Student: The target is an Hcp1 family type VI secretion system effector from Alphaproteobacteria.

Its sequence is: MAIYLKFDSVKGSSTTEGFKDQIELNSFQWGAGLGVSSARGGSRTSSEPSVSEITASKVSDKSSQGLFKALLKGEPVGKGTISFTAASKGEAIAYATIDIEDVIVSGFSMSSGGDFPSESISLNFTKFDFVWIGRNDQQEGDPVHLIYDLETNKVNG

The starting nanobody is: AVQLQASGGGFVQPGGSLRLSCAASGFTDDYYDMGWFRQAPGKEREFVSYIHDAGLYSYYADSVKGRFTISRDNSKNTVYLQMNSLRAEDTATYYCAKTESLLLRLRPEDYDYWGQGTQVTVSS

The predicted pose of the binder on its target:
């Protein structure tokens, strides 16, 4: 299984068929929280959801300078796609994706113990489309979408 | 200049097949998703099919699911709509469109660029 990150403006070093020139990720972390309180009187209250930035690790590759440059300039990298893949008949097939918009690289770090450097990145964004595709397209091919706008808190749209 | 050119329409008997093409130019570096819409006389333009920029998934209106297949050839900057088992109610002008959003968009007003239509007529 492998995770790929695509930006139009920043190329990675992947040679995997279907994911050529994308950024291969070694780890991916993302989530959201909702503060919920239980008040005496039979109601629960909640704050609005807080969606985290995406954090990921990667080995240094062609994308490293472009990502770091975007951070240093404070300029958006634009749109991106994260693809979660699994092997099927010798090919990498995406079973889920996250599309993100207005992406800013908000964190970049690099470390090495003498081998190829490892990097960590953080991605800020204003909208996402979380898509479950499924691994066997012999079914009807009905991807399930969750679309969220972080600026308006609008779900599905 | 961004241009979308739809072609491949024609006259066909019920049960027949047609393949529409949408050739794109003027945006080779843009990230974008593509859709097909259709408009029958006296009706509003309606969603037909959608394909993700990288071709990772496709989406279909219920009325065409199982009969139509959208595909993409990025080497030719062309999107195709293979229409099988055509019915009289598929008669319409078909339009291809591009949106600059990566998010799934089903409404015509969510699309930024439009091709000129190609007529499909299914006649018994």
């Amino acid at each position: 299984m492998a995770i790929y990150l695509k930006f139009d403006s920043v190329k990675g070093s992947s040679t995997t068929e279907g994911f050529k020139d994308q950024i291969e990720l070694n780890s991916f972390q993302w989530g959201a929280g909702l503060g919920v309180s239980s008040a005496r009187g039979g109601s629960r209250t909640s704050s609005e959801p807080s969606v985290s930035e995406i954090t990921a690790s990667k080995v240094s590759d062609k994308s490293s300078q472009g990502l770091f440059k975007a951070l240093l300039k404070g300029e958006p990298v634009g749109k991106g796609t994260i693809s979660f893949t699994a092997a099927s008949k010798g090919e990498a097939i995406a079973y889920a994706t996250i599309d993100i918009e207005d992406v800013i690289v908000s964190g970049f770090s690099m470390s090495s113990g003498g081998d190829f450097p490892s990097e960590s990145i953080s991605l800020n964004f204003t909208k996402f489309d979380f898509v479950w595709i499924g691994r066997n397209d012999q079914q009807e091919g009905d991807p399930v979408h969750l679309i969220y706008d972080l600026e308006t808190n609008k779900v599905n749209g | 200049a961004v241009q979308l050119q739809a072609s491949g329409g024609g006259f066909v008997q019920p049960g027949g097949s047609l393949r529409l093409s949408c050739a794109a130019s003027g945006f080779t570096d843009d990230y974008y998703d593509m859709g097909w819409f259709r408009q029958a006389p006296g009706k509003e333009r309606e969603f037909v099919s959608y394909i993700h920029d990288a071709g990772l998934y496709s989406y279909y209106a219920d009325s065409v699911k199982g009969r139509f297949t959208i595909s993409r050839d990025n080497s030719k900057n062309t999107v195709y709509l293979q229409m099988n088992s055509l019915r009289a109610e598929d008669t319409a002008t078909y339009y291809c469109a591009k949106t600059e959003s990566l998010l799934l968009r089903l409404r015509p007003e969510d699309y930024d660029y439009w091709g000129q239509g190609t007529q499909v007529t299914v006649s018994s």

Tutor: Every structure and every shift in binding described here is a prediction, with no measurement behind it.

Student: The first design makes the change A54K in the binder's CDR2, where alanine only grazes target K6. What happens?

Tutor: It is a poorer predicted binder, so the start remains the working design. The lysine lies against target K6, and binder D53 loses its salt bridge to that residue. Bringing positive charges together is the likely cost.

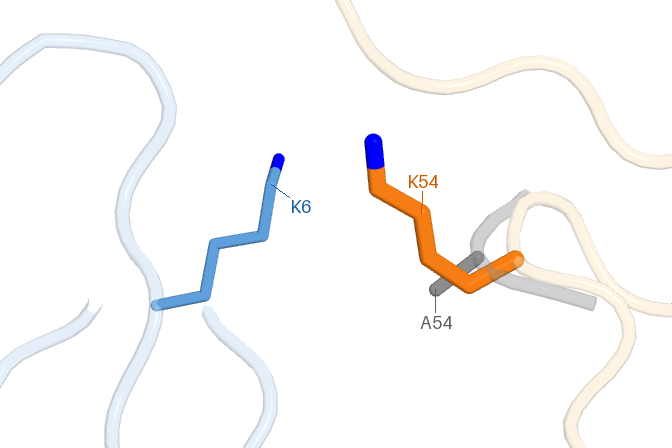
A54K beside target K6, with the old side chain gray, the new one orange and the target's residues blue. These views use one predicted model apiece and draw its polar contacts as dashes; a bond that most other predictions lack is treated as absent in the text.

Student: What about Y57M with L102R? In CDR2, Y57 rests on target V131, I133, P143 and H145. In CDR3, L102 contacts target K79, G80 and D99, with a backbone hydrogen bond to E101.

Tutor: Predicted binding is greatly reduced, and both are dropped. No reliable placement of the nanobody emerges. Disrupted packing is plausible, but either change could be responsible.

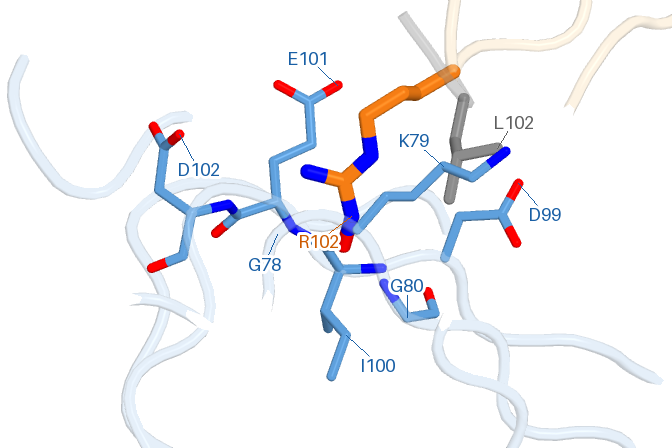
L102R with target K79, G80, D99 and E101.

Student: D53G removes the CDR2 side chain that forms a salt bridge with target K6. How does it fare?

Tutor: It comes out ahead in the prediction and becomes the working design. Glycine makes no lasting contact, while binder Y31 gains a backbone hydrogen bond to target K79. Perhaps glycine's flexibility lets the loops settle better, outweighing the lost bridge.

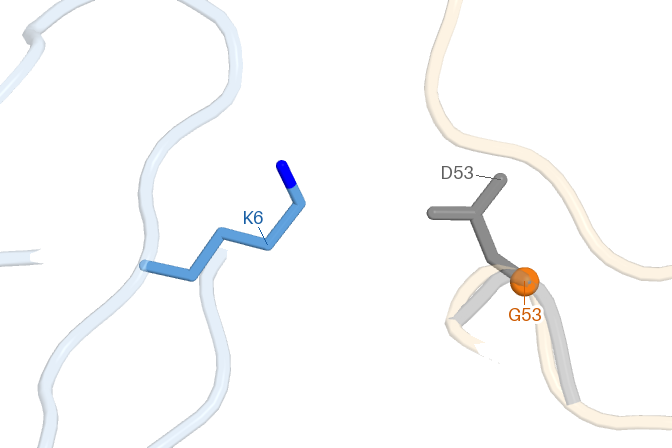
D53G beside target K6.

Student: Next, Y57A with L104A. Y57 now also hydrogen bonds to target D99, while L104 in CDR3 touches target H145 and has a backbone hydrogen bond to D129.

Tutor: This is a much poorer predicted binder, and it is set aside. There is no dependable complex to inspect, though trimming both side chains to methyl groups probably removes substantial buried surface.

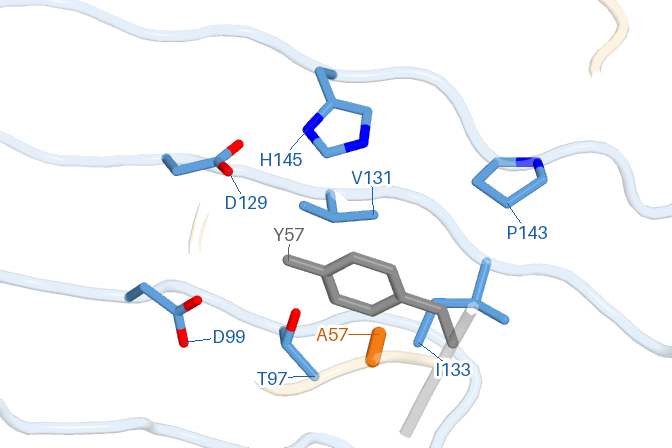
Y57A with target D99, V131, I133, P143 and H145.

Student: And D29I with D30I in CDR1? D29 brushes target D8 and K79, and D30 sits near the like charge of D8.

Tutor: The pair is predicted to impair binding and is not kept. Binder I29 has no stable partner, and I30 makes a backbone hydrogen bond to target K6. Despite gains elsewhere, binder Y31 loses hydrogen bonds to target K79 and T81, as does Y57 to D99. Those losses may outweigh any relief from repulsion.

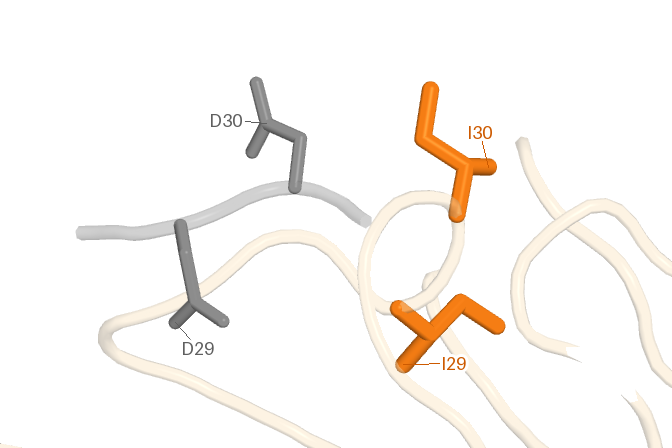
D29I and D30I, with the old binder laid onto the new pose and no target residue near enough to draw.

Student: What about H52L with L102K? H52 in CDR2 hydrogen bonds to target D99, and L102 lies against target K79, G80 and D99.

Tutor: The design falls far behind in the prediction and is dropped. Its position on the target is uncertain. Leucine cannot replace histidine's side-chain hydrogen bond, and lysine might repel target K79, but these effects cannot be separated.

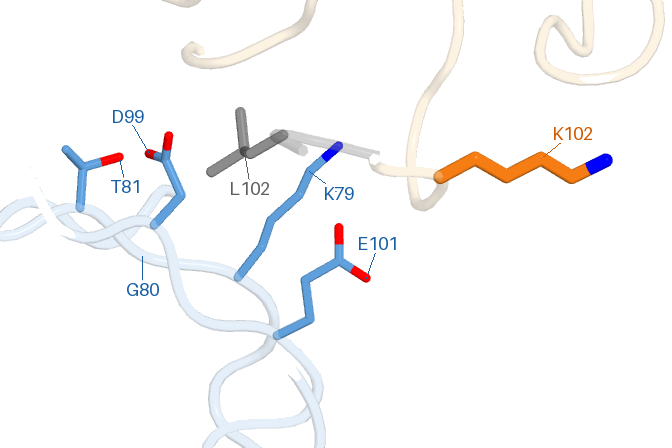
L102K laid onto the earlier design's pose, with target K79, G80, D99 and E101.

Student: Now Y31F with Y57A. Y31 in CDR1 contacts target K6 and D8 and hydrogen bonds to K79 and T81. Y57 covers the patch around target V131.

Tutor: It is predicted to bind far more weakly, so neither stays. No convincing complex forms. Y57A also appears in an earlier large loss, making it the likelier cause, though removing the hydroxyl of Y31 may contribute.

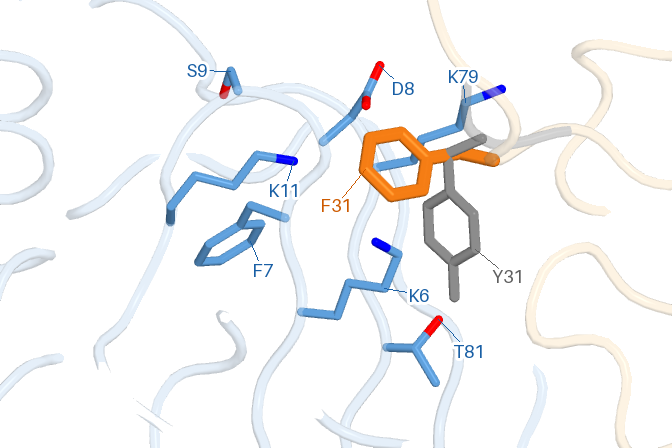
Y31F laid onto the earlier design's pose, with target K6, D8, K79 and T81.

Student: What does Y31D do alone, replacing the ring that meets target K6, D8 and T81?

Tutor: Predicted binding is reduced, and tyrosine stays. The aspartate forms a salt bridge with target K6, and binder D30 gains one with target K11. But the new charge also sits near target D8, and that repulsion, with the lost ring, probably costs more.

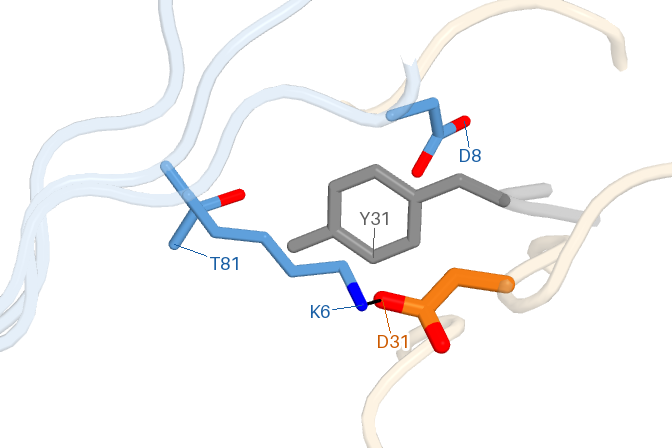
Y31D with target K6, D8 and T81.

Student: In CDR3, binder S101 hydrogen bonds to the target's E101. What about S101E?

Tutor: Predicted binding is essentially unchanged, and serine is retained. The new glutamate only skims the target's E101. Other contacts come and go, with binder Y59 reaching target P143 and binder L102 leaving target K79, so the effects may cancel.

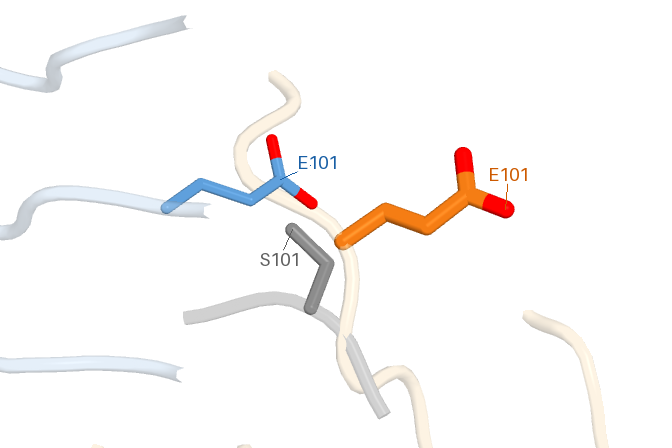
The binder's S101E beside the target's E101.

Student: And Y32E, where the CDR1 tyrosine has only a glancing contact with target K79?

Tutor: It comes out about level in the prediction and is not adopted. Glutamate finds no steady partner despite the nearby lysine, suggesting that this position contributes little.

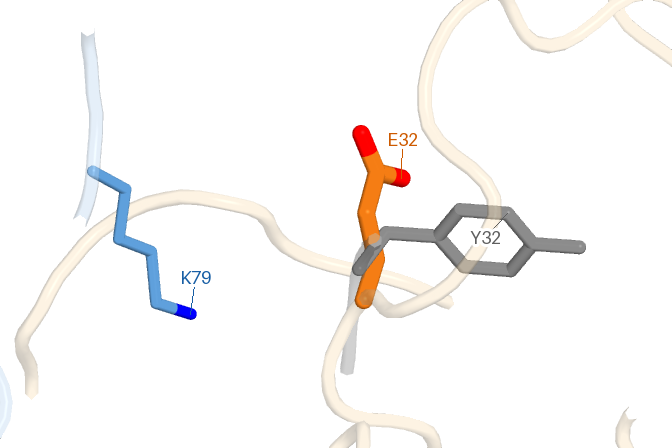
Y32E beside target K79.

Student: Next is H52Y with Y57I. Both original residues hydrogen bond to target D99, and Y57 also spans target V131, I133, P143 and H145.

Tutor: Together they are predicted to impair binding severely, and both are discarded. The nanobody has no well-defined pose. Tyrosine may crowd position 52, or isoleucine may cover too little at 57.

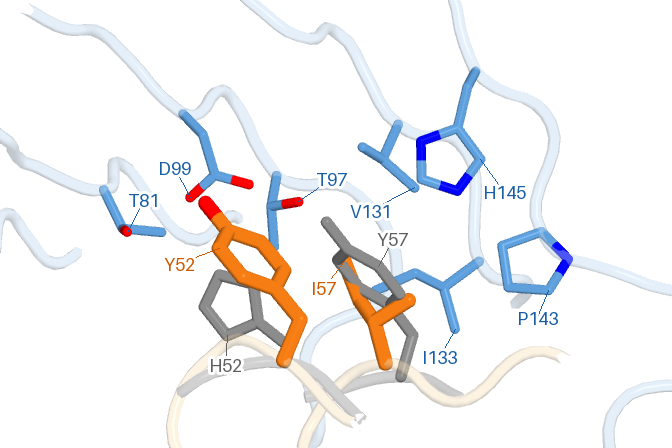
H52Y and Y57I laid onto the earlier design's pose, with target D99, V131, I133, P143 and H145.

Student: What about A54L in CDR2 with L106T in CDR3? Neither original residue consistently touches the target in the working design.

Tutor: This is a better predicted binder, and both changes join D53G in the working design. L54 nestles against target K6 and T81, and binder D30 gains a salt bridge to K6 and contacts with D8, although binder Y57, E100 and S101 lose hydrogen bonds. Leucine plausibly adds packing without the repulsion lysine brings here. T106 makes no steady contact, but neither change can be credited alone.

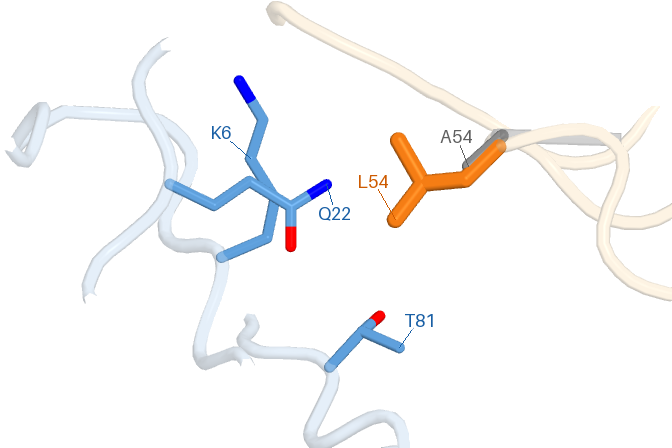
A54L with target K6, Q22 and T81.

Student: Then Y57L with L102Y? Y57 keeps its patch around target V131. L102 now lies between target D99 to E101 and K127 to D129, with backbone hydrogen bonds to E101 and K127.

Tutor: Predicted binding is sharply reduced, so the working design stands. No trustworthy pose is available to explain it. Tyrosine might be too bulky between those strands, while leucine might not replace the ring at 57.

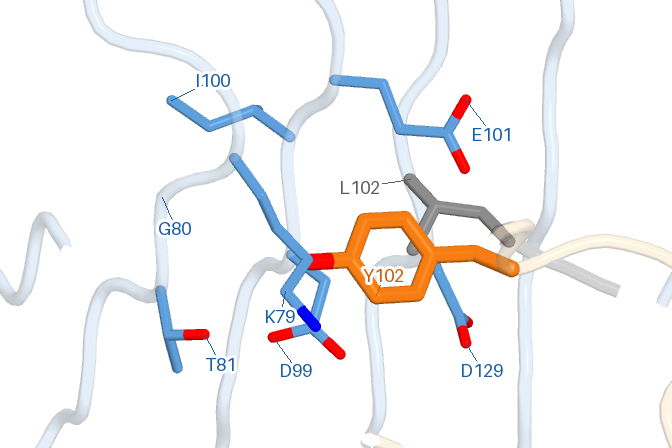
L102Y with target K79, D99, I100, E101 and D129.

Student: H52R changes only the histidine that hydrogen bonds to target D99. What follows?

Tutor: It comes out far behind in the prediction, and histidine stays. The complex is no longer placed with confidence. Arginine's charge should suit aspartate, so its length or geometry is the more likely problem.

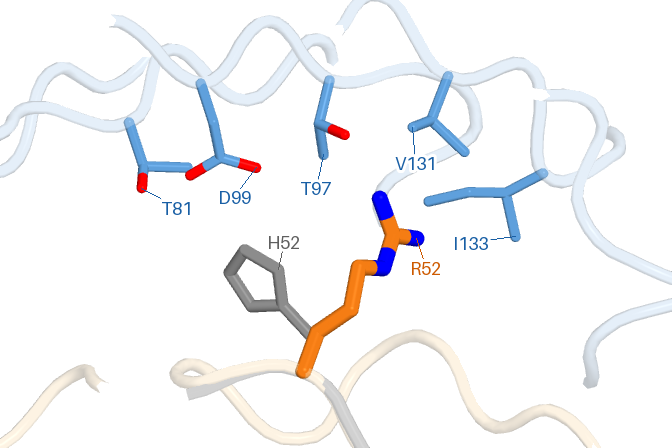
H52R laid onto the earlier design's pose, with target T81, T97 and D99.

Student: How about Y57L with S58D? Y57 contacts target V131, I133, P143 and H145, and its neighbor S58 has a backbone hydrogen bond to target Q139.

Tutor: The design is predicted to bind much more weakly and is dropped. Leucine reaches only target I133 and P143, binder D58 holds no stable contact, and binder D33 sits near the like charge of target D99. Reduced coverage and repulsion may both contribute.

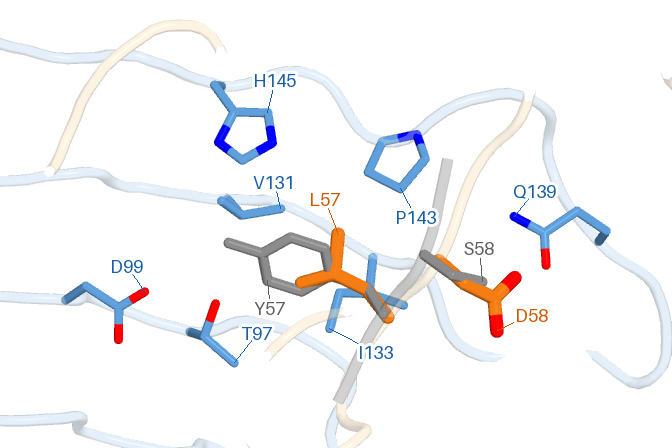
Y57L and S58D with target V131, I133, Q139, P143 and H145.

Student: And Y57M alone, on that same patch of the target?

Tutor: It is a poorer predicted binder, so tyrosine remains. Methionine keeps target V131, I133 and P143 but misses H145, which also loses its hydrogen bond with binder Y50. A flexible nonpolar chain seems to replace the broad ring only partly.

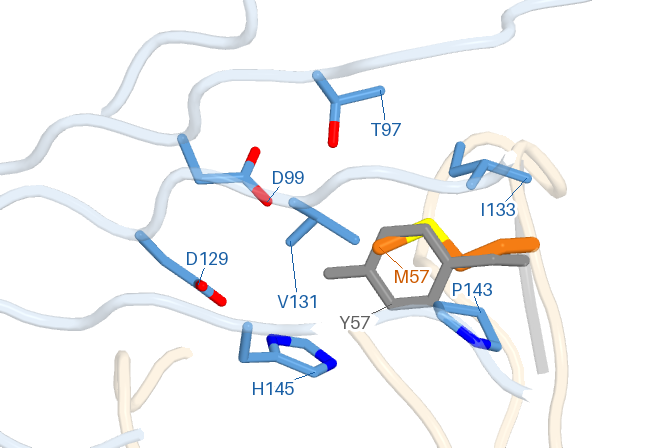
Y57M with target V131, I133, P143 and H145.

Student: What about L56F with L102Q? L56 in CDR2 rests on target F19 and T97, and L102 sits between the strands carrying target I100 and F128.

Tutor: Predicted binding is greatly reduced, and neither is kept. Phenylalanine adds contacts with target S83 and A94. Glutamine hydrogen bonds to target T81 but leaves I100 and K127 to D129, while binder L104 loses target I147. Losing leucine's packing is the likelier cause, though L56F may share the blame.

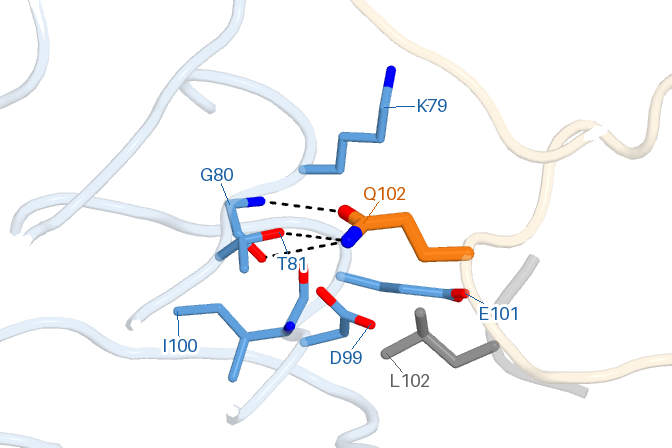
L102Q with target K79, T81, D99 and E101, the old binder laid onto the new pose.

Student: Y32F removes the hydroxyl from the CDR1 tyrosine that lightly brushes target K79. What is the result?

Tutor: Predicted binding is about the same, and the working design stands. Phenylalanine makes no persistent contact, which, as with glutamate, suggests a peripheral position.

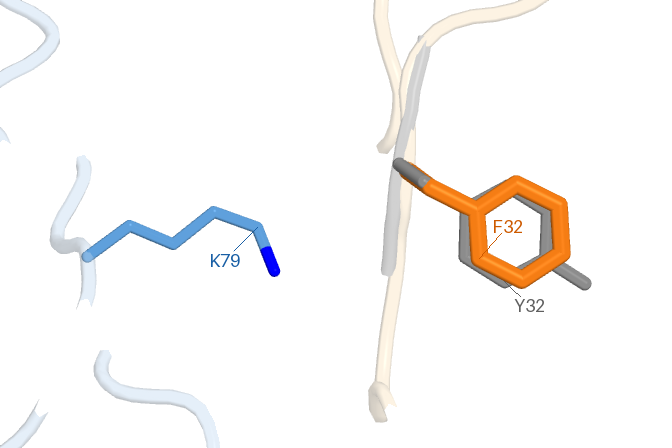
Y32F beside target K79.

Student: Which design is best overall?

Tutor: The one carrying D53G, A54L and L106T. It is predicted to bind far more tightly than the start, with a confidently modelled interface.

Its sequence is: AVQLQASGGGFVQPGGSLRLSCAASGFTDDYYDMGWFRQAPGKEREFVSYIHGLGLYSYYADSVKGRFTISRDNSKNTVYLQMNSLRAEDTATYYCAKTESLLLRTRPEDYDYWGQGTQVTVSS

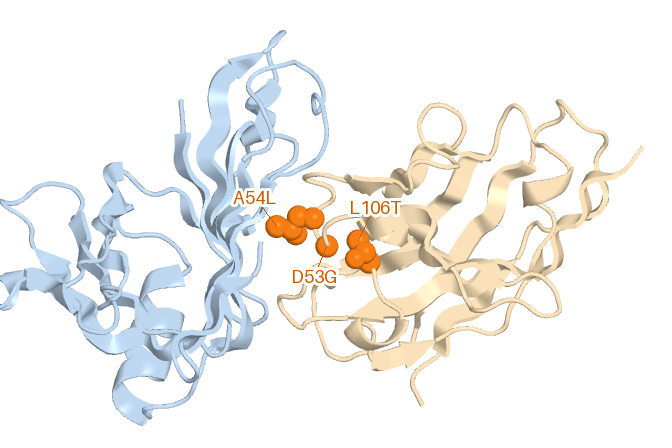
The whole final complex, with the target pale blue, the binder pale orange and the side chains that differ from the start as orange spheres.

Student: So what does this target want from a binder?

Tutor: The predictions favor close packing on its strands and neighboring loops, supported by well-placed hydrogen bonds. Single changes support tyrosine at binder position 57 over target V131, I133, P143 and H145, tyrosine at 31 against target K6, D8 and T81, and histidine at 52 facing target D99. Leucine at 102 also appears important, between target I100 and F128, although it is only ever changed alongside another residue.

They also favor glycine at 53 and, in combination with T106, leucine at 54 against target K6 and T81. Binder positions 32 and 101 tolerate the changes tried. The predictions argue against lysine at 54, aspartate at 31, arginine at 52 and giving up the ring at 57. On this surface, fit seems to count for more than an extra salt bridge.